Q: The target is a DUF3906 domain-containing protein from Bacillaceae, possibly a single domain of it: MNLYRFEVELEDTSVEVIVAASADEVAFDTAEKEVEKNYLKLPIISSITLLEKKPIKKAVGFVIE

The starting binder is a nanobody: ELQLVESGGGLVQAGGSLTVSCAASGDTFSIVRIGWSRQAPGKERELVAEIVGETTPKYADTVKGRFTISRDNAKNTLYLQMNSLKPEDTAMYYCAAMTRSGWGNRARHWGQGTQVTVSG

Predicted starting complex, target first:
């Protein structure tokens, strides 16, 4: 189980998505789905980039600047 | 080196039908999703329809019930069947595919587009 931080680029903005998942491909799929849920219309996702990944063995987190 | 080439655009009267095609070549095995977007003059590009793997396709609300996306894996060709066309469907139609790199990161690649013009 890992904690992932993604940058998801849309056509006019970027968002960061935090995902807890058991595998990298599941994390990428989850990031896409979470972004799509946040919009009334299907967004055009230009890219999904993994920024950080940490194992969840005990309390973990990311600093978001 | 993924290449996407659209074809089949043209002039059609309102209420008519048209099919556009997208031929994919090169690194096609890295494609994780593929679909169609469109851009009318003076407007933002919008997603029209998309296929993720072998799942049920997704459609924009503005085209549901009128447009059908399909895929011929043997020919590496994506289709968009457009029925009941309206003047507001006039746009440049782009084929686009999201690919996964060896690092897992995903990026979208675009074709050059094919023009669809609906008159009347």
């Amino acid at each position: 189980m890992n904690l992932y931080r993604f940058e998801v680029e849309l056509e006019d903005t970027s968002v960061e998505v935090i995902v807890a998942a058991s595998a990298d491909e599941v994390a990428f799929d989850t990031a896409e789905k979470e972004v799509e849920k946040n919009y009334l219309k299907l967004p055009i996702i230009s890219s999904i980039t993994l920024l950080e990944k940490k194992p969840i063995k005990k309390a973990v987190g990311f600093v978001i600047e | 080196e993924l290449q996407l080439v659209e074809s089949g655009g043209g002039l059609v009267q309102a209420g008519g039908s048209l099919t556009v095609s997208c031929a994919a070549s090169g690194d096609t095995f890295s494609i994780v999703r593929i679909g169609w977007s469109r851009q009318a003059p003076g407007k933002e590009r919008e997603l029209v329809a998309e296929i993720v793997g072998e799942t049920t396709p997704k459609y924009a609300d503005t085209v549901k019930g009128r447009f059908t996306i399909s895929r011929d894996n043997a020919k590496n060709t994506l289709y968009l069947q457009m029925n009941s066309l309206k003047p507001e469907d006039t746009a440049m139609y782009y084929c686009a595919a999201m690919t996964r790199s060896g690092w897992g990161n995903r990026a979208r690649h675009w074709g050059q587009g094919t023009q669809v013009t609906v008159s009347g």

What does the site look like?

A: It has an acidic helical face, where target Glu25, Asp29, Glu32 and Glu36 lie alongside Phe28. Nearby, a loop bearing hydrophobic Leu42, Ile44 and Ile45 leads into a strand running from Ser46 to Leu50. Numbering is sequential along each chain, with no antibody scheme. All structures and binding outcomes here come from computation rather than experiment. Each mutant is built on and compared with the reference, the best design so far.

Q: Binder Lys58 in CDR2 forms a salt bridge with target Glu36 and touches Leu42. Binder Asn105 in CDR3 touches target Thr49 and hydrogen-bonds to the Leu50 backbone. Which way does K58F/N105I shift affinity?

A: Upward; predicted affinity rises, and this becomes the reference. Phe58 keeps the Leu42 contact without the salt bridge, and Ile105 only grazes the target. Binder Gly104 gains a backbone hydrogen bond with target Leu50, while binder Arg106 stops packing against target Ile48. Better backbone pairing may explain the gain, though neither mutation is isolated.

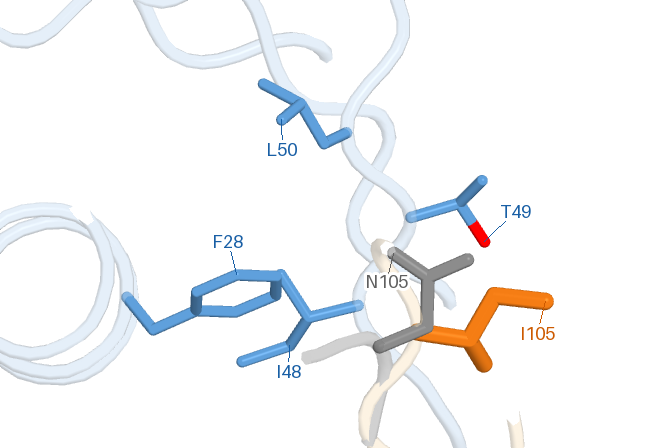
N105I beside target Phe28, Ile48, Thr49 and Leu50, with the old side chain gray, the new one orange and target residues blue. The close-ups each come from a single predicted structure, whose polar contacts are dashed; only those that persist from model to model count as bonds in the text.

Q: Binder Arg33 in CDR1 forms salt bridges with target Glu32 and Glu36, and binder Met98 in CDR3 rests on target Ile45. Would R33A/M98I tighten or loosen the grip?

A: Loosen it greatly, the prediction says, and no reliable binding arrangement emerges. Alanine cannot pair with the glutamates, and branched isoleucine may fit less easily than flexible methionine.

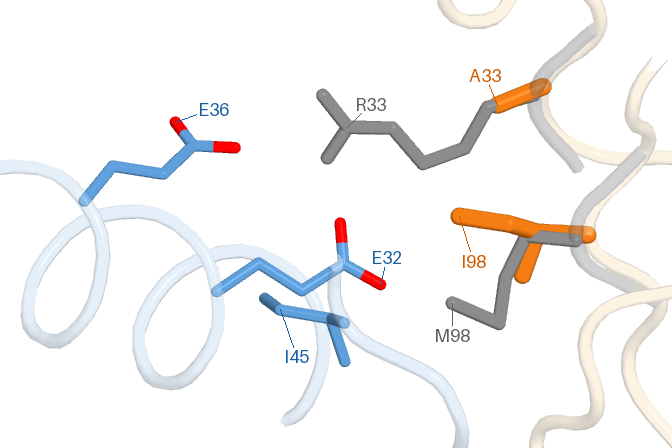
R33A/M98I overlaid on the reference pose, with target Glu32, Glu36 and Ile45.

Q: M98Y/R108V changes that same methionine and binder Arg108 in CDR3, which hydrogen-bonds to the backbone of target Ile45 and Ser46. Is binding increased, decreased or unchanged?

A: Predicted binding is sharply decreased. The binder's placement is too uncertain to assign contacts. Tyrosine might crowd target Ile45, while valine has no side-chain hydrogen-bond donor to replace arginine's.

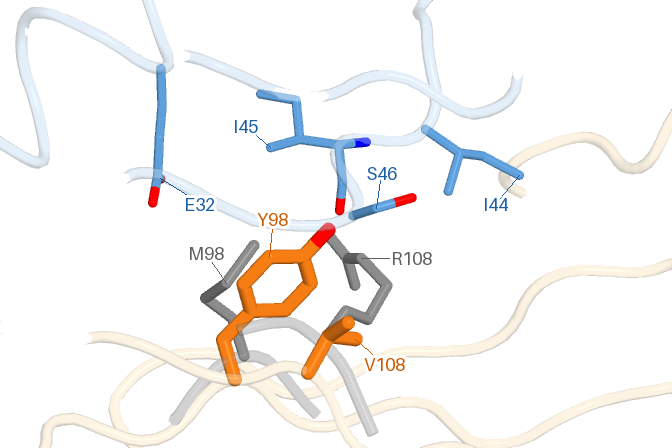
M98Y/R108V overlaid on the reference pose, with target Glu32, Ile44, Ile45 and Ser46.

Q: In CDR3, binder Arg100 brushes target Glu25. Binder Arg106 forms salt bridges with target Glu25, Asp29 and Glu32, lies against Phe28 and pairs backbones with Ile48. Tell me plainly whether R100K/R106Q helps or harms binding.

A: It harms predicted binding badly, leaving no dependable model of the complex. Neutral glutamine probably cannot satisfy that cluster of acids, although Lys100 may contribute too.

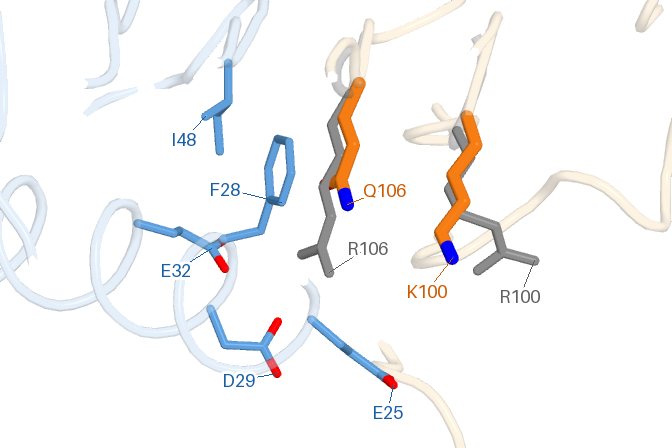
R100K/R106Q with target Glu25, Phe28, Asp29, Glu32 and Ile48.

Q: R106K/R108E replaces the binder arginines facing the target's helix and strand, respectively. In which direction does affinity move?

A: Downward; it is expected to drop steeply, and the new contacts are unresolved. Lysine keeps the charge but lacks arginine's broad guanidinium group, which can span several carboxylates. Glutamate also brings negative charge toward an already acidic target, so both could hurt.

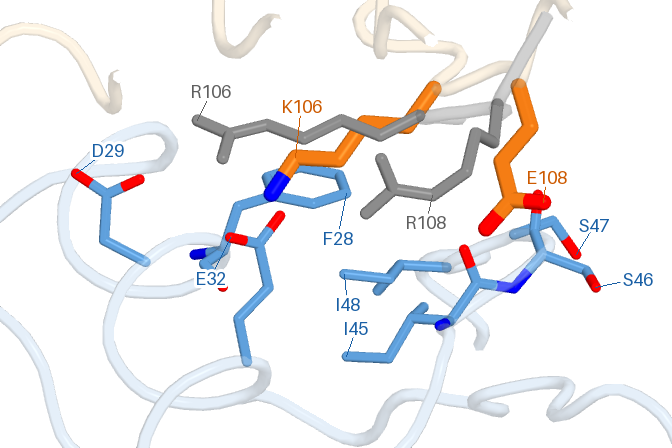
R106K/R108E overlaid on the reference pose, with target Phe28, Asp29, Glu32 and Ile45 through Ile48.

Q: Take binder Arg33, paired with target Glu32 and Glu36, and binder Met98, against target Ile45. Would R33L/M98N tighten or loosen the hold?

A: Loosen it considerably in the model, which settles on no clear orientation. The chemistry looks mismatched at both positions: leucine offers a hydrocarbon to acids, and asparagine offers a short polar group to a hydrophobic partner.

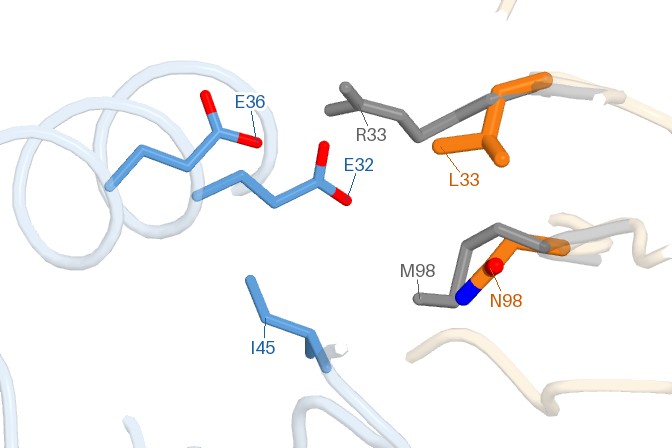
R33L/M98N overlaid on the reference pose, with target Glu32, Glu36 and Ile45.

Q: Binder Val32 in CDR1 just reaches target Glu25, one of the acids that binder Arg106 engages. How would you classify the effect of V32K/R106M?

A: Predicted binding is decreased, so the reference stays. Lys32 forms a salt bridge with target Glu25. Met106 keeps the Phe28 contact and the Ile48 backbone bond but loses the salt bridges, and binder Met98 shifts from target Ile45 to Ile48. The new lysine may only partly replace the missing charge pairing.

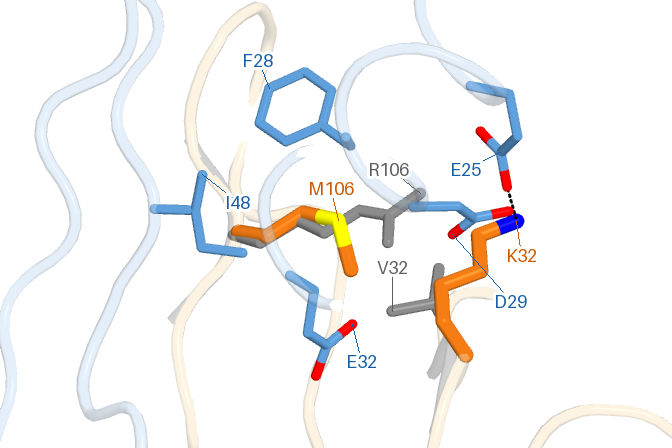
V32K/R106M with target Glu25, Phe28, Asp29, Glu32 and Ile48.

Q: Binder Phe58 leans on target Leu42, and binder Arg106 on target Phe28 amid the acids. Does F58I/R106Y help or harm?

A: It harms computed binding severely, with no trustworthy geometry to inspect. Tyrosine could in principle stack on Phe28, but it cannot balance the surrounding negative charge. The part Ile58 plays is unclear.

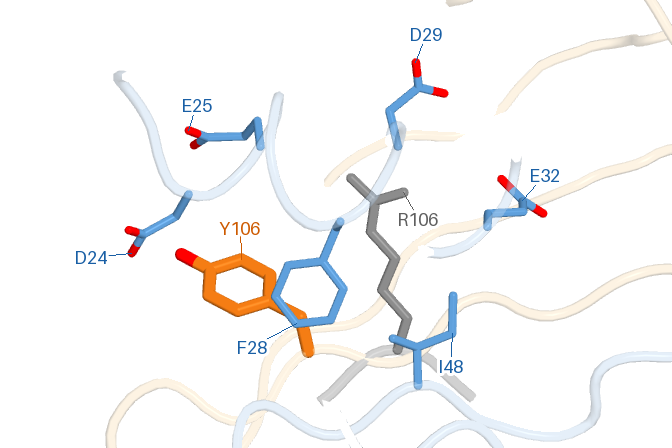
R106Y with target Asp24, Glu25, Phe28, Asp29, Glu32 and Ile48.

Q: Binder Ala107 in CDR3 skims target Ser46 and Ser47, while binder Arg33 bridges target Glu32 and Glu36. Predict how R33K/A107Y shifts affinity.

A: Downward; a large drop is predicted, and the complex is poorly defined. Lysine may not span both glutamates, and a bulky tyrosine could disturb the backbone pairing on either side of it.

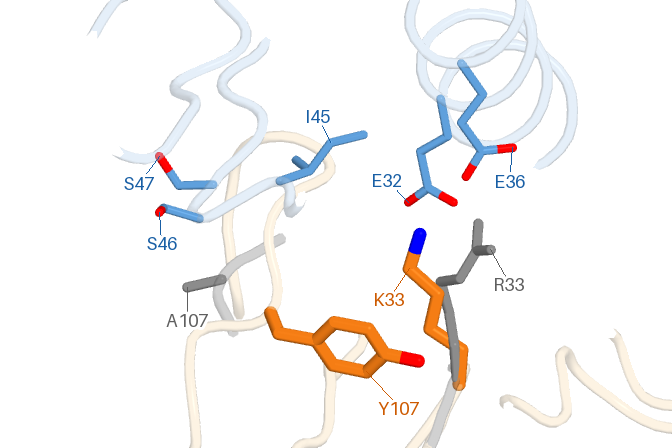
R33K/A107Y overlaid on the reference pose, with target Glu32, Glu36, Ile45, Ser46 and Ser47.

Q: Binder Arg106 meets the target's acidic helix, and binder Arg108 lies against target Ser46. Would R106Y/R108Y make the grip tighter or looser?

A: Much looser, by prediction, with no convincing docked position. Two positive charges disappear, and rigid rings probably cannot reproduce the arginines' polar contacts.

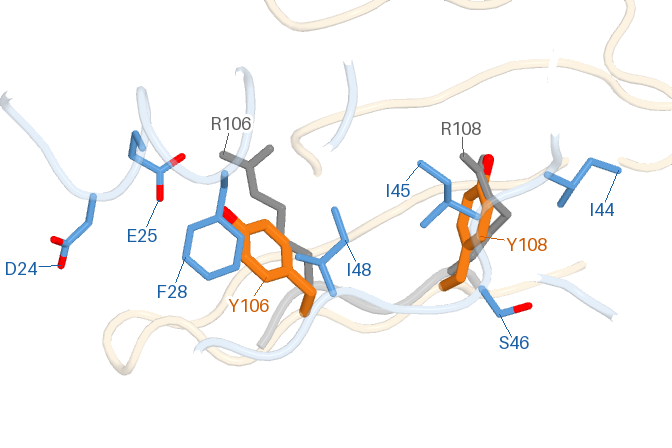
R106Y/R108Y overlaid on the reference pose, with target residues including Glu25, Phe28, Ile45 and Ser46.

Q: Binder Met98 contacts target Ile45, and binder Ile105 lightly touches target Phe28, Ile48 and Thr49. Does M98Y/I105N leave binding increased, decreased or unchanged?

A: Greatly decreased in the prediction, and its contacts cannot be read reliably. The starting design accommodates Asn105, so suspicion falls on the bulk of Tyr98, though this pair does not isolate it.

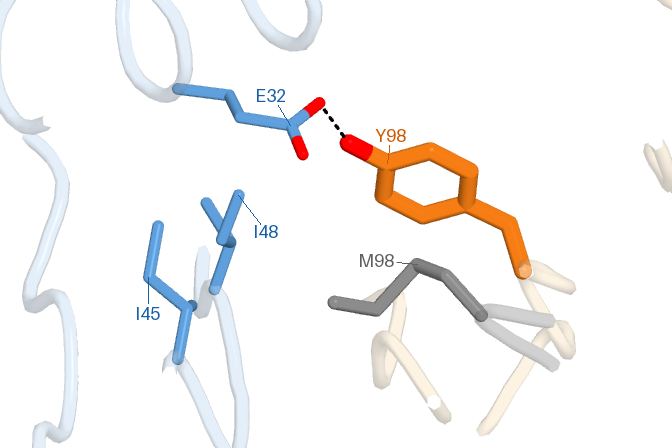
M98Y with target Glu32, Ile45 and Ile48.

Q: F58R/R106Y puts arginine where binder Phe58 touches target Leu42, and removes the one facing target Glu25, Asp29 and Glu32. Plainly, help or harm?

A: Substantial harm is predicted, and the binder finds no definite seat. Net charge is preserved, which suggests that the location of the positive charge matters.

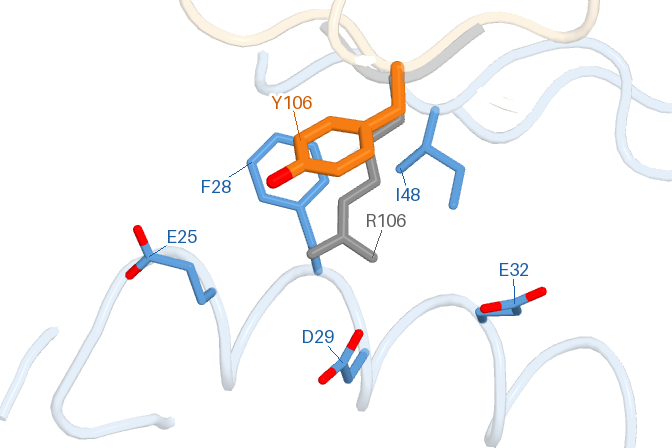
R106Y with target Glu25, Phe28, Asp29, Glu32 and Ile48.

Q: Binder Thr56 in CDR2 has no consistent target contact, whereas binder Arg106 engages the acid cluster. Where does T56I/R106K send affinity?

A: Downward, by a wide computed margin, with the interface left uncertain. The simplest inference is that lysine's charge cannot substitute for arginine's shape and reach, although an indirect effect of Ile56 remains possible.

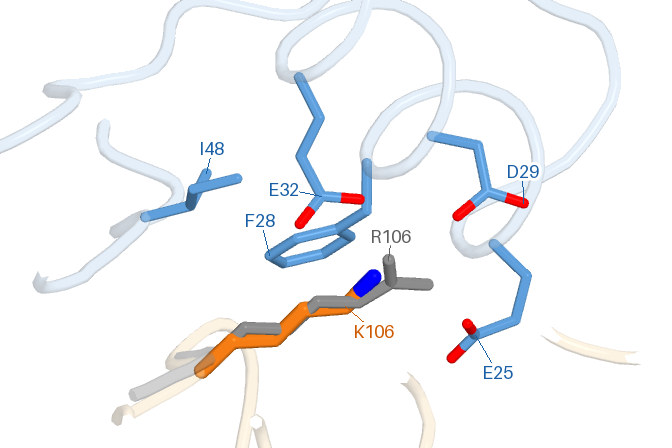
R106K with target Glu25, Phe28, Asp29, Glu32 and Ile48.

Q: Binder Phe58 sits against target Leu42, and binder Trp103 in CDR3 makes no lasting target contact. Would F58K/W103Y tighten or loosen the grip?

A: Tighten it greatly, according to the prediction, and this becomes the reference, with Ile105 carried along. Lys58 regains the salt bridge with target Glu36 while still touching Leu42, and Tyr103 grazes target Asp24, Leu50 and Lys53. Lysine plausibly suits this spot by combining a hydrocarbon stem with a charged tip. Tyr103's faint contacts explain little, but the two mutations' effects cannot be separated.

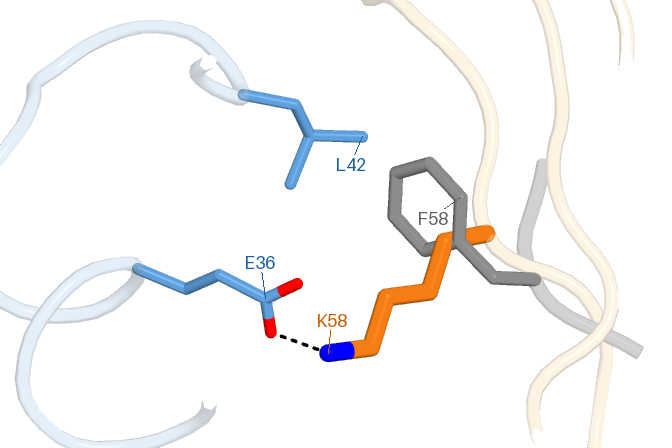
F58K with target Glu36 and Leu42.

Q: Binder Lys58 now contacts target Glu36 and Leu42, and binder Arg106 still holds the acid cluster. Classify the effect of K58R/R106Y on binding.

A: Strongly decreased, as modelled, with no credible arrangement of the partners. Position 58 stays positive, so losing the salt bridges at 106 seems the likelier cause.

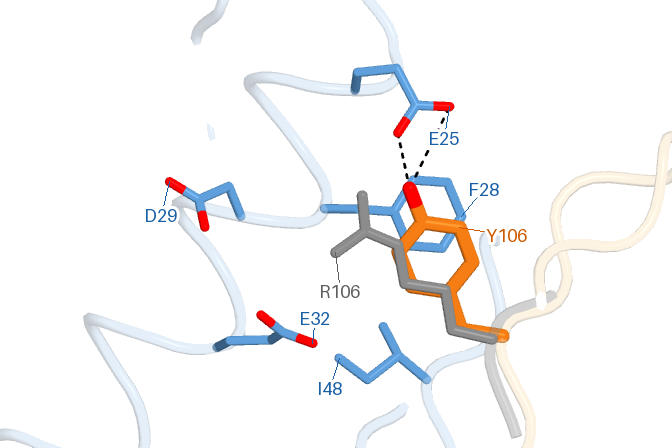
R106Y beside target Glu25, Phe28, Asp29, Glu32 and Ile48.

Q: In this reference, binder Arg100 presses against target Glu25 and forms a salt bridge with it, sharing that acid with binder Arg106. Does R100K/R106K help or harm?

A: It harms predicted binding heavily, and no new contacts can be trusted. Both charges survive, suggesting again that this helix favors the reach and multiple hydrogen-bond donors of arginine.

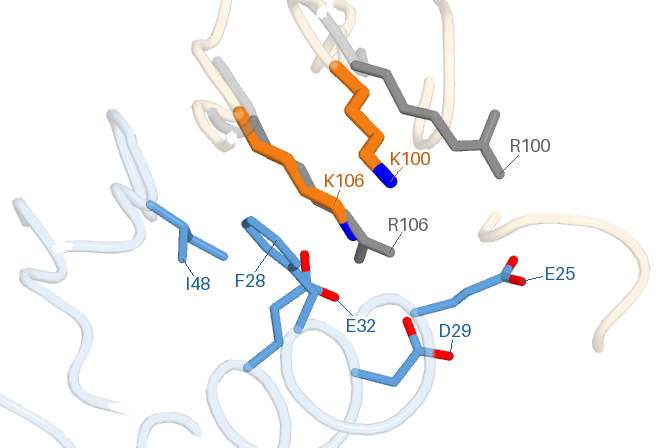
R100K/R106K with target Glu25, Phe28, Asp29, Glu32 and Ile48.

Q: Which design ranks best overall?

A: The F58K/W103Y mutant: ELQLVESGGGLVQAGGSLTVSCAASGDTFSIVRIGWSRQAPGKERELVAEIVGETTPKYADTVKGRFTISRDNAKNTLYLQMNSLKPEDTAMYYCAAMTRSGYGIRARHWGQGTQVTVSG

Because position 58 returns to lysine, it differs from the start only by W103Y/N105I. Its predicted binding is far better than the start's, and its interface is modelled with moderate confidence.

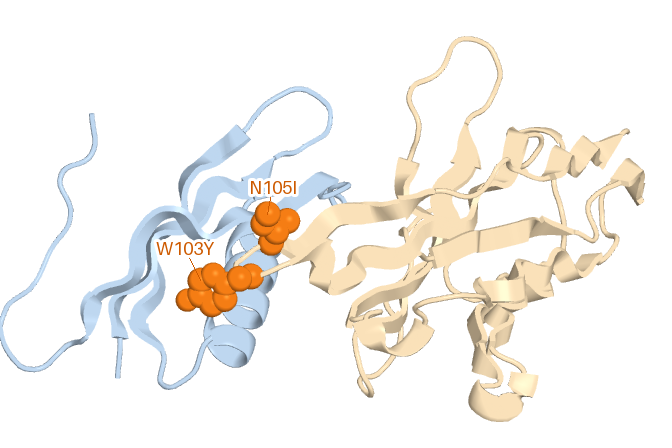
The whole final complex, with the target pale blue, the binder pale orange and the side chains changed by W103Y/N105I as orange spheres.

Q: What does this target want from a binder?

A: The predictions favor well-placed positive side chains along the acidic helix: binder Arg106 across target Glu25, Asp29 and Glu32, binder Arg33 at Glu32 and Glu36, binder Arg100 at Glu25, and binder Lys58 at Glu36. The target's hydrophobic loop takes nonpolar packing, with binder Leu47, Trp110 and Met98 on Leu42, Ile44 and Ile45, respectively. Its strand pairs with the backbone of binder Gly104, Arg106 and Arg108, and the favored design has Tyr103 and Ile105 alongside, despite their light contacts.

The predictions disfavor every mutant that replaces binder Arg106, Arg33 or Arg100, even with lysine, as well as those that replace Met98 or Arg108 or put tyrosine at 107. Since these mutations come in pairs, individual blame is an inference, best supported for losing Arg106.